The target was a DUF192 domain-containing protein from Methylophilus, or possibly one domain of it, and the binder was a nanobody.

Target sequence: MKVMILHSQRTIVSTLNVAEGYFSRLRGLMFRKALNSGEGLLIKPCKQIHTHFMRFPIDAIFMDHKNVVIHIEHGLRPWKITPFYKQALSVLEVNQGCAVDINLGDTLEIVK

Starting nanobody: QVQLVESGGGLVQAGGSLRLSCAASGRIYIILIAGWFRQAPGKERDIVAAITADSSTTYYADSVKGRFTISRDNAKNTVYLQMNSLKPEDTAVYYCNALLINLRTGRFEDSWGQGTQVTVSS

Predicted starting complex, target first:
């Protein structure tokens, strides 16, 4: 699965993993040494994330039920939490710097 | 706001032991992940040890492996750091950090203790 920016058709994730179970959502990217190039993790449902036990910083993209970007945490470091975003339904986690071309209000499209 | 209450610091001779405790206040807060950090004067705050809710995963900084043990008592919502074979370089302010879940709201909260001084004399 891939993730693309709707308006530009630019691919931001070429290899998407999805976490939907309670424990997989809590675990997220814990203990991993790195995300590979083009790799992303979609956590759904999700209104808030943590980075405890993470080994690298990430960009975290919060989206509503229509995959519209409502908040972006750029360069979120290990051992942090984000605010709780009431309107969020999912969070896309990518390598630091991968969200630089994404703006609030953009729609992200998940493509098989 | 949840508060973390640290205790157990103090002055000890090299080779001695101390046990730090960190307890979360409030019955609606559950510690999911906890860690101990330390900061010596003029230095940055560094992670010392960390533990997950089910105790299945622990982390130790290389400088403390084999000497320090992190543990938890879920019934007391408390995390411990047993510090053995203490060295003067272990002298620092020790901080507890925890990721908690608020059972009423389902929200994560991140909290830091106020710090407890550990001083190891030679």
């Amino acid at each position: 699965m891939k993730v693309m920016i709707l308006h530009s058709q630019r691919t931001i994730v070429s290899t998407l993993n999805v976490a939907e179970g309670y424990f997989s959502r809590l675990r997220g990217l814990m203990f991993r040494k790195a995300l590979n190039s083009g790799e992303g993790l979609l956590i759904k449902p999700c209104k808030q994330i943590h980075t405890h036990f993470m080994r690298f910083p990430i960009d975290a993209i919060f989206m509503d039920h229509k995959n519209v970007v409502i908040h972006i945490e750029h360069g979120l470091r290990p051992w942090k939490i984000t605010p709780f975003y009431k309107q969020a339904l999912s969070v896309l986690e990518v390598n630091q710097g991968c969200a630089v071309d994404i703006n609030l209000g953009d729609t992200l499209e998940i493509v098989k | 706001q949840v508060q973390l209450v640290e205790s157990g610091g103090g002055l000890v001779q090299a080779g001695g032991s101390l046990r730090l405790s960190c307890a979360a206040s409030g019955r609606i807060y559950i510690i999911l992940i906890a860690g101990w950090f330390r900061q010596a004067p003029g230095k940055e705050r560094d992670i010392v040890a960390a533990i997950t809710a089910d105790s299945s995963t622990t982390y130790y900084a290389d400088s403390v492996k084999g000497r320090f043990t992190i543990s938890r008592d879920n019934a007391k919502n408390t995390v411990y750091l047993q510090m053995n074979s203490l060295k003067p370089e272990d002298t620092a302010v020790y901080y507890c950090n925890a990721l908690l879940i608020n059972l009423r709201t389902g929200r994560f909260e991140d909290s830091w203790g106020q710090g407890t001084q550990v001083t190891v004399s030679s």

The site lay mostly in loops. It included the target's Gln48, Ile49, His50 and His52, along with hydrophobic side chains such as Phe31, Phe53, Trp79, Ile81, Phe84 and the helical Leu26. Numbering runs sequentially along each chain, without an antibody scheme. All structures and effects on binding described here were computed, and none was measured in a laboratory. Each step mutated the template, meaning the best design up to that point.

The first step changed Leu32 to Phe and Ile33 to Thr in CDR1. Leu32 had grazed the target's Leu26, while Ile33 lay against its Met30, His52, Phe53 and Trp79. The predicted effect was weaker binding, so the template stayed. Phe32 reached Leu26 and His50, but Thr33 kept only Phe53, and the binder's Asp110 lost a hydrogen bond to the target's His52. A smaller, more polar residue at 33 may have suited this aromatic patch poorly, though neither mutation was tried alone.

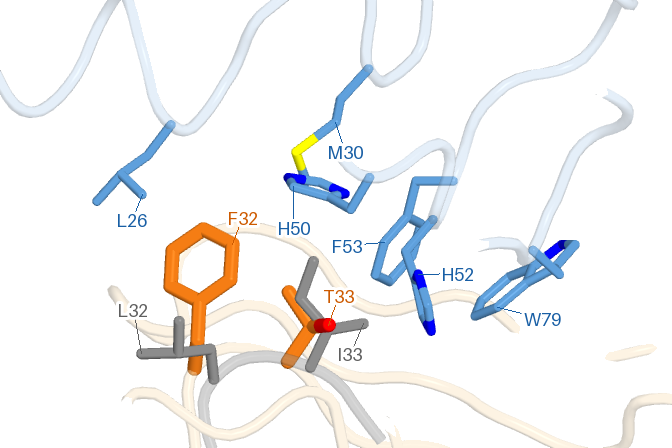
Leu32 to Phe and Ile33 to Thr, with old side chains in gray, new ones in orange and the target's Leu26, Met30, His50, His52, Phe53 and Trp79 in blue. Dashes in these pictures mark polar contacts in a single prediction; only those that persist from model to model count as bonds in the text.

Step two changed Ala50 to Leu in CDR2 and Asp110 to Ser in CDR3. Ala50 had touched the target's Phe53 and Trp79, and Asp110 its His52 and Ile81. The computed result was weaker binding, and both were dropped. Ser110 hydrogen-bonded to His52, but the nanobody settled differently. Leu50 met Phe31 and Phe53, and binder positions 33, 47 and 50 all lost Trp79. Leucine may have been too bulky there.

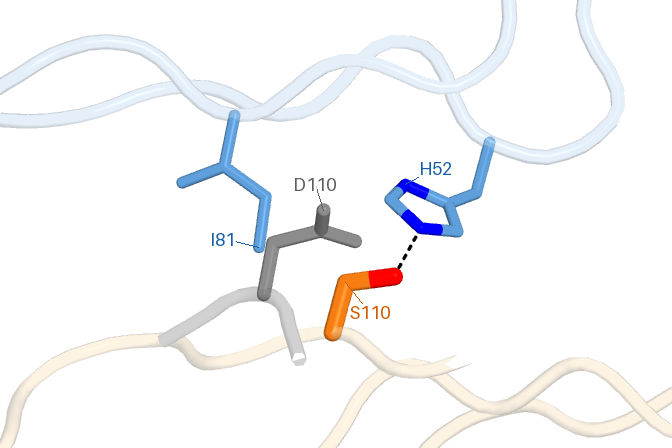
Asp110 to Ser beside the target's His52 and Ile81.

Next came Ala34 to Met in CDR1 and Ile51 to Met in CDR2. Ala34 had no persistent target contact, and Ile51 only brushed the target's Phe53. The pair was expected to improve binding and became the template. Neither methionine added a contact. Instead, the binder's Tyr59 gained Trp79 and its Leu99 gained Ile81, while Ile33 lost Met30 and Trp79, and Asp110 lost its hydrogen bond. The benefit was probably indirect, perhaps through repacking beneath the loops.

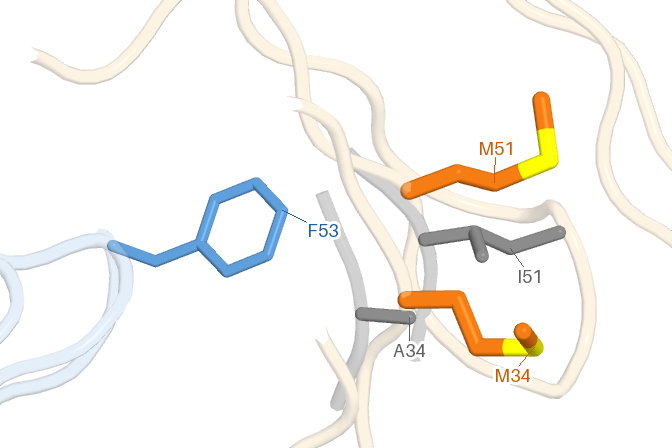
Ile51 to Met and Ala34 to Met, with the target's Phe53.

Step four changed Ala50 to Gly and Tyr59 to Leu, two CDR2 residues that both rested on the target's Phe53 and Trp79. This binder was a weaker predicted hit than the template and was set aside. Gly50 hardly reached either ring, and Leu59 kept only Phe53. Thinner coverage of this aromatic pair was a plausible cause.

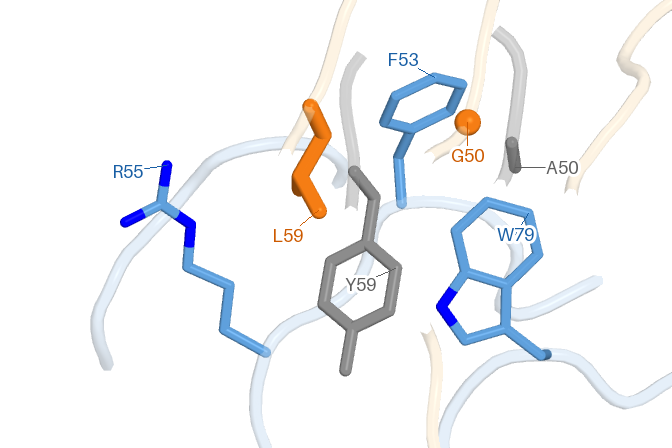
Tyr59 to Leu and Ala50 to Gly near the target's Phe53, Arg55 and Trp79.

Step five changed Phe108 to Tyr. This CDR3 ring sat against the target's Leu26, Gln48, Ile49 and His50, and its backbone hydrogen-bonded to Gln48. The variant's modelled interface bound about the same, so Phe stayed. Tyrosine kept everything except Ile49, and its hydroxyl apparently offered little.

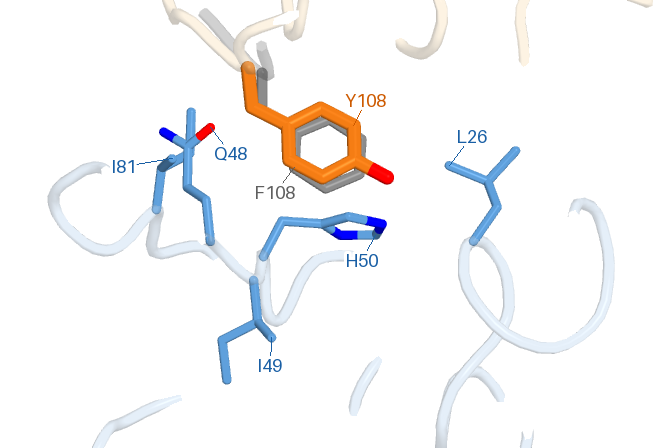
Phe108 to Tyr among the target's Leu26, Gln48, Ile49, His50 and Ile81.

In step six, Ile33 to Leu was paired with Arg107 to Tyr in CDR3. Ile33 had contacted the target's His52 and Phe53, and Arg107 lay on its Phe84, near the similarly charged Lys86. The predicted effect was weaker binding, and neither was kept. Both replacements retained their packing partners, and removing the charge clash brought no net benefit. The contacts did not explain the loss.

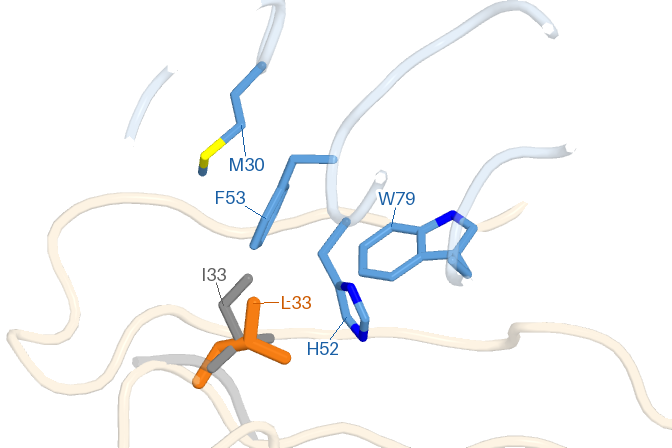
Ile33 to Leu with the target's Met30, His52, Phe53 and Trp79.

Step seven changed Asp110 to Leu. By then the aspartate touched only the target's Ile81. Tighter binding was computed, and the mutation entered the template. Leu110 also lay against Ile81, although the binder's Ala50 lost Phe53 and its Leu99 lost Ile81. A carboxylate is costly to desolvate without a polar partner, so leucine was probably the better neighbour for an isoleucine.

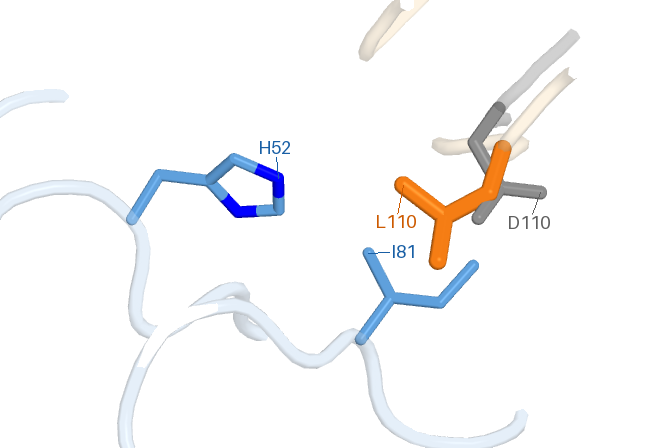
Asp110 to Leu beside the target's His52 and Ile81.

Step eight made three CDR2 mutations: Ala50 to Trp, Thr52 to Trp and Thr58 to Val. Ala50 had touched the target's Trp79, Thr52 lay on Phe53, and Thr58 skimmed that same ring. The set was expected to weaken binding greatly and was discarded. The nanobody could no longer be placed reliably. Two indoles may simply have overfilled the space, though the blame could not be divided.

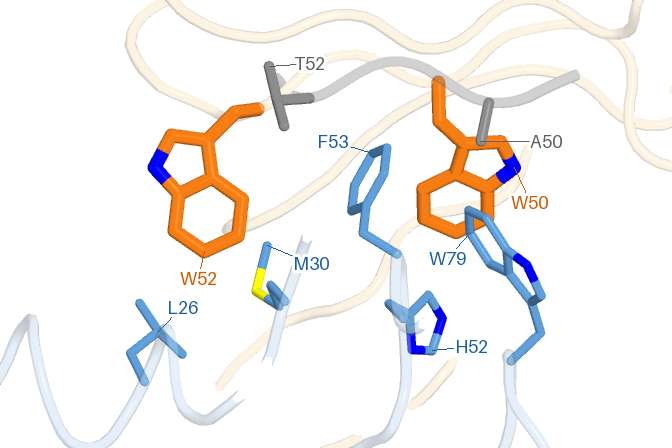
Ala50 to Trp and Thr52 to Trp, with the target's Leu26, Met30, His52, Phe53 and Trp79.

Step nine changed Leu100 to Val and Phe108 to Trp in CDR3. Leu100 made no lasting target contact, while Phe108 occupied its patch on the target's Leu26, Gln48, Ile49 and His50. The result was a weaker predicted hit, leaving the template unchanged. Trp108 retained all those partners and the backbone hydrogen bond, and Val100 stayed clear of the target, so the contacts gave no explanation.

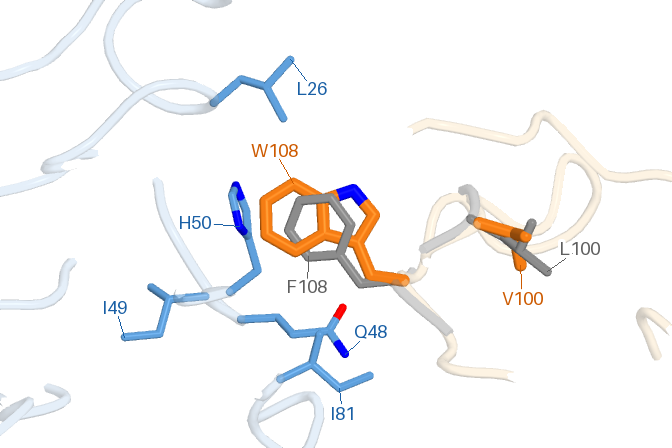
Phe108 to Trp and Leu100 to Val, with the target's Leu26, Gln48, Ile49, His50 and Ile81.

Step ten changed Leu99 to Ser, at a CDR3 position lying against the target's His50 and His52. The modelled interface bound far worse, and leucine was retained. No dependable binding arrangement emerged. As this was a lone mutation, it pointed to hydrophobic bulk against the histidine rings as a mainstay of the interface.

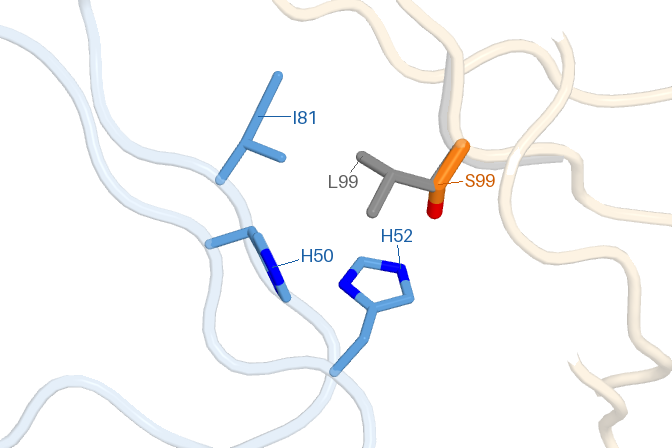
Leu99 to Ser, laid onto the earlier design's pose, with the target's His50, His52 and Ile81.

Step eleven changed Ile28 to Gly in CDR1 and Ser56 to Gly in CDR2, neither of which had regularly touched the target. The predicted effect was stronger binding, and both were carried forward. The glycines made no lasting contacts either, but the binder's framework Glu44 gained a salt bridge to the target's Arg77. Extra backbone freedom may have let the loops settle more comfortably.

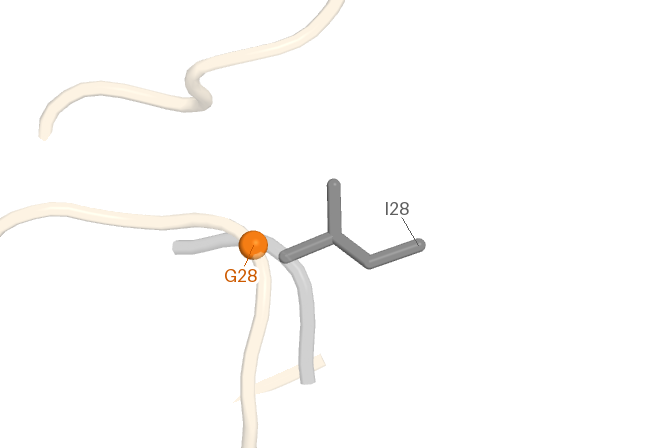
Ile28 to Gly, with no target residue close enough to be drawn.

Step twelve changed Arg107 to Gln and Phe108 to Ser. The arginine had rested on the target's Phe84, and the phenylalanine on Leu26 and the stretch from Gln48 to His50. Much weaker binding was computed, and the pair was rejected. The nanobody moved, Gln107 lost hold of the target, and Ser108 merely grazed Gln48 without the backbone hydrogen bond. Losing the ring probably removed an anchor, although the arginine may also have mattered.

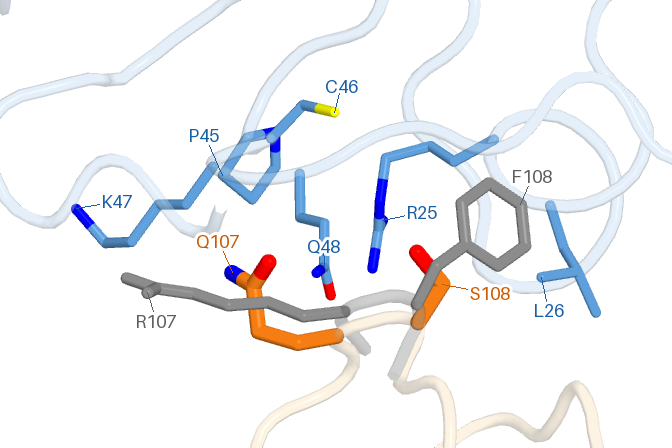
Phe108 to Ser and Arg107 to Gln, with the old binder laid onto the new pose near the target's Arg25, Leu26, Pro45, Cys46, Lys47 and Gln48.

Step thirteen combined Thr57 to Ala in CDR2 with Asn97 to Gln and Phe108 to Tyr in CDR3. Thr57 had touched the target's Phe31, Asn97 by now scarcely reached His52, and Phe108 held its usual patch. The trio was expected to improve binding and became the template. Ala57 and Tyr108 preserved the old contacts, while Gln97 hydrogen-bonded to His52. Glutamine's extra methylene plausibly supplied the reach, but its contribution was not isolated.

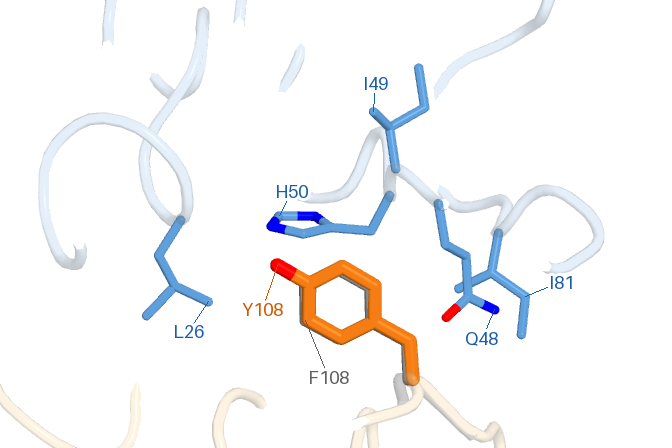
Phe108 to Tyr with the target's Leu26, Gln48, Ile49, His50 and Ile81.

Step fourteen tried Ala50 to Gly alone, removing a methyl group that touched the target's Phe53 and Trp79. This binder was a comparable predicted hit, and alanine stayed. Glycine made only glancing contact with the rings, so the methyl seemed dispensable. That cast suspicion on Tyr59 to Leu in step four, though the template had since changed.

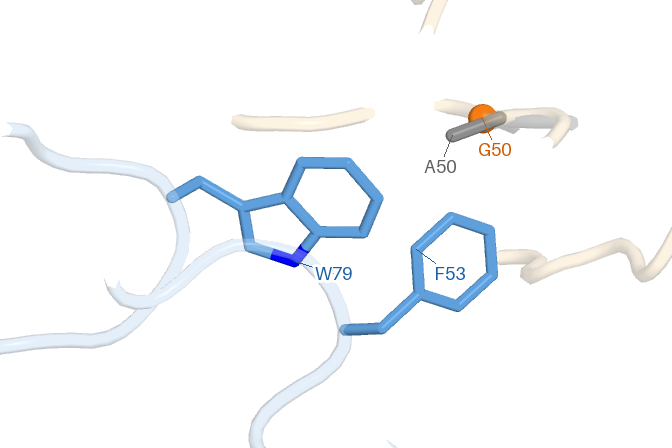
Ala50 to Gly beside the target's Phe53 and Trp79.

Step fifteen changed Thr58 to Leu and Leu99 to Phe. Thr58 had skimmed the target's Phe53, and Leu99 covered His50 and His52. The modelled interface bound much as before, and the template stood. Leu58 remained peripheral, while Phe99 kept both histidines and added Ile81. Position 99 seemed to accept either large hydrophobic residue, with no evident reward for the extra contact.

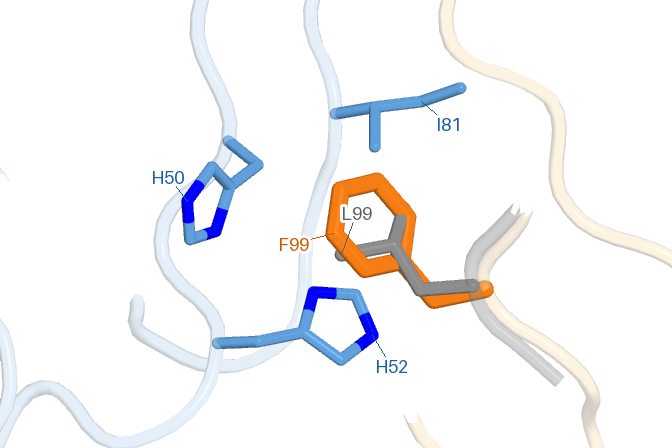
Leu99 to Phe with the target's His50, His52 and Ile81.

Step sixteen reverted Tyr108 to Phe, at the patch formed by the target's Leu26, Gln48, Ile49 and His50. The predicted effect was neither stronger nor weaker binding, so tyrosine remained. Every contact survived. With step five, this suggested that the gain in step thirteen came from Gln97, Ala57 or both.

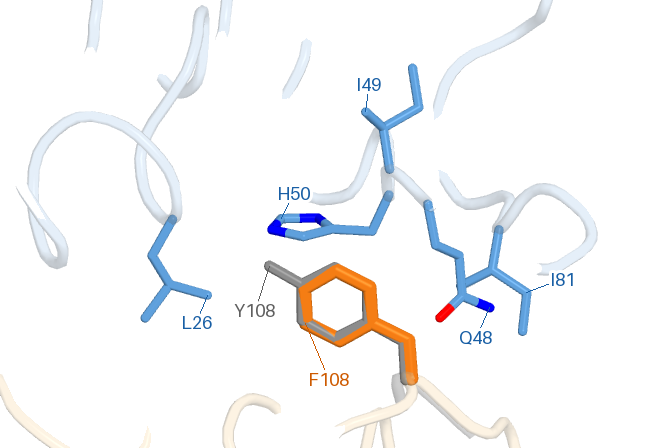
Tyr108 to Phe among the target's Leu26, Gln48, Ile49, His50 and Ile81.

Step seventeen changed Leu110 to Ser, replacing the side chain against the target's Ile81. Weaker binding was computed, and leucine was kept. Serine hardly reached Ile81, suggesting that leucine had supplied useful nonpolar contact beyond simply removing a charge.

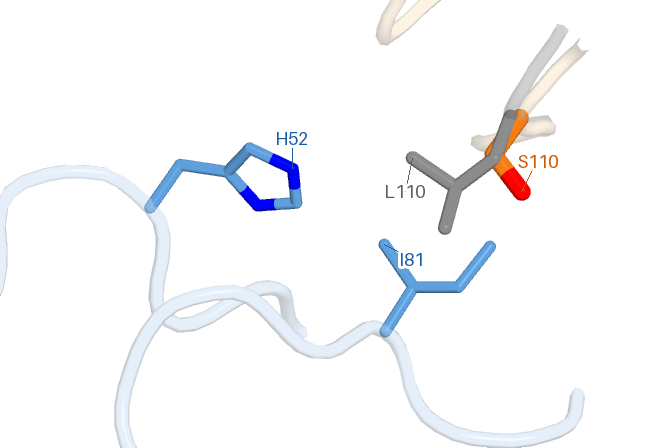
Leu110 to Ser beside the target's His52 and Ile81.

The best design overall was the template from step thirteen, with a confidently modelled interface and far better predicted binding than the start. It carried Ile28 to Gly, Ala34 to Met, Ile51 to Met, Ser56 to Gly, Thr57 to Ala, Asn97 to Gln, Phe108 to Tyr and Asp110 to Leu.

Final nanobody: QVQLVESGGGLVQAGGSLRLSCAASGRGYIILIMGWFRQAPGKERDIVAAMTADSGATYYADSVKGRFTISRDNAKNTVYLQMNSLKPEDTAVYYCQALLINLRTGRYELSWGQGTQVTVSS

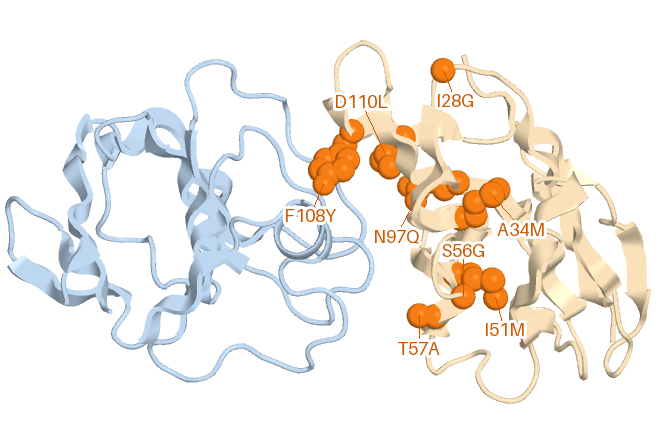
The whole final complex, with the target in pale blue, the binder in pale orange and side chains that differ from the start as orange spheres.

For this target, the predictions favored a largely hydrophobic CDR3. They called for Leu or Phe at binder position 99 against the target's His50 and His52, Phe or Tyr at 108 over Leu26 and Gln48 to His50, and Leu at 110 against Ile81. The polar contacts in the best design were the backbone hydrogen bond from 108 to Gln48 and the bond from Gln97 to His52. Around the target's Phe53 and Trp79, the favored binder kept Ile33, Phe37, Ile47, Thr52 and Tyr59, with Ala or Gly at 50, while Arg107 covered Phe84. The methionines at 34 and 51 and the glycines at 28 and 56 were favored as pairs, apparently for indirect reasons.

The predictions argued against serine at 99 or 110 and against aspartate at 110. With less certainty, since these came in combinations, they also disfavored bulk at 50 and 52, Ser or Trp at 108, and replacing Ile33, Tyr59 or Arg107.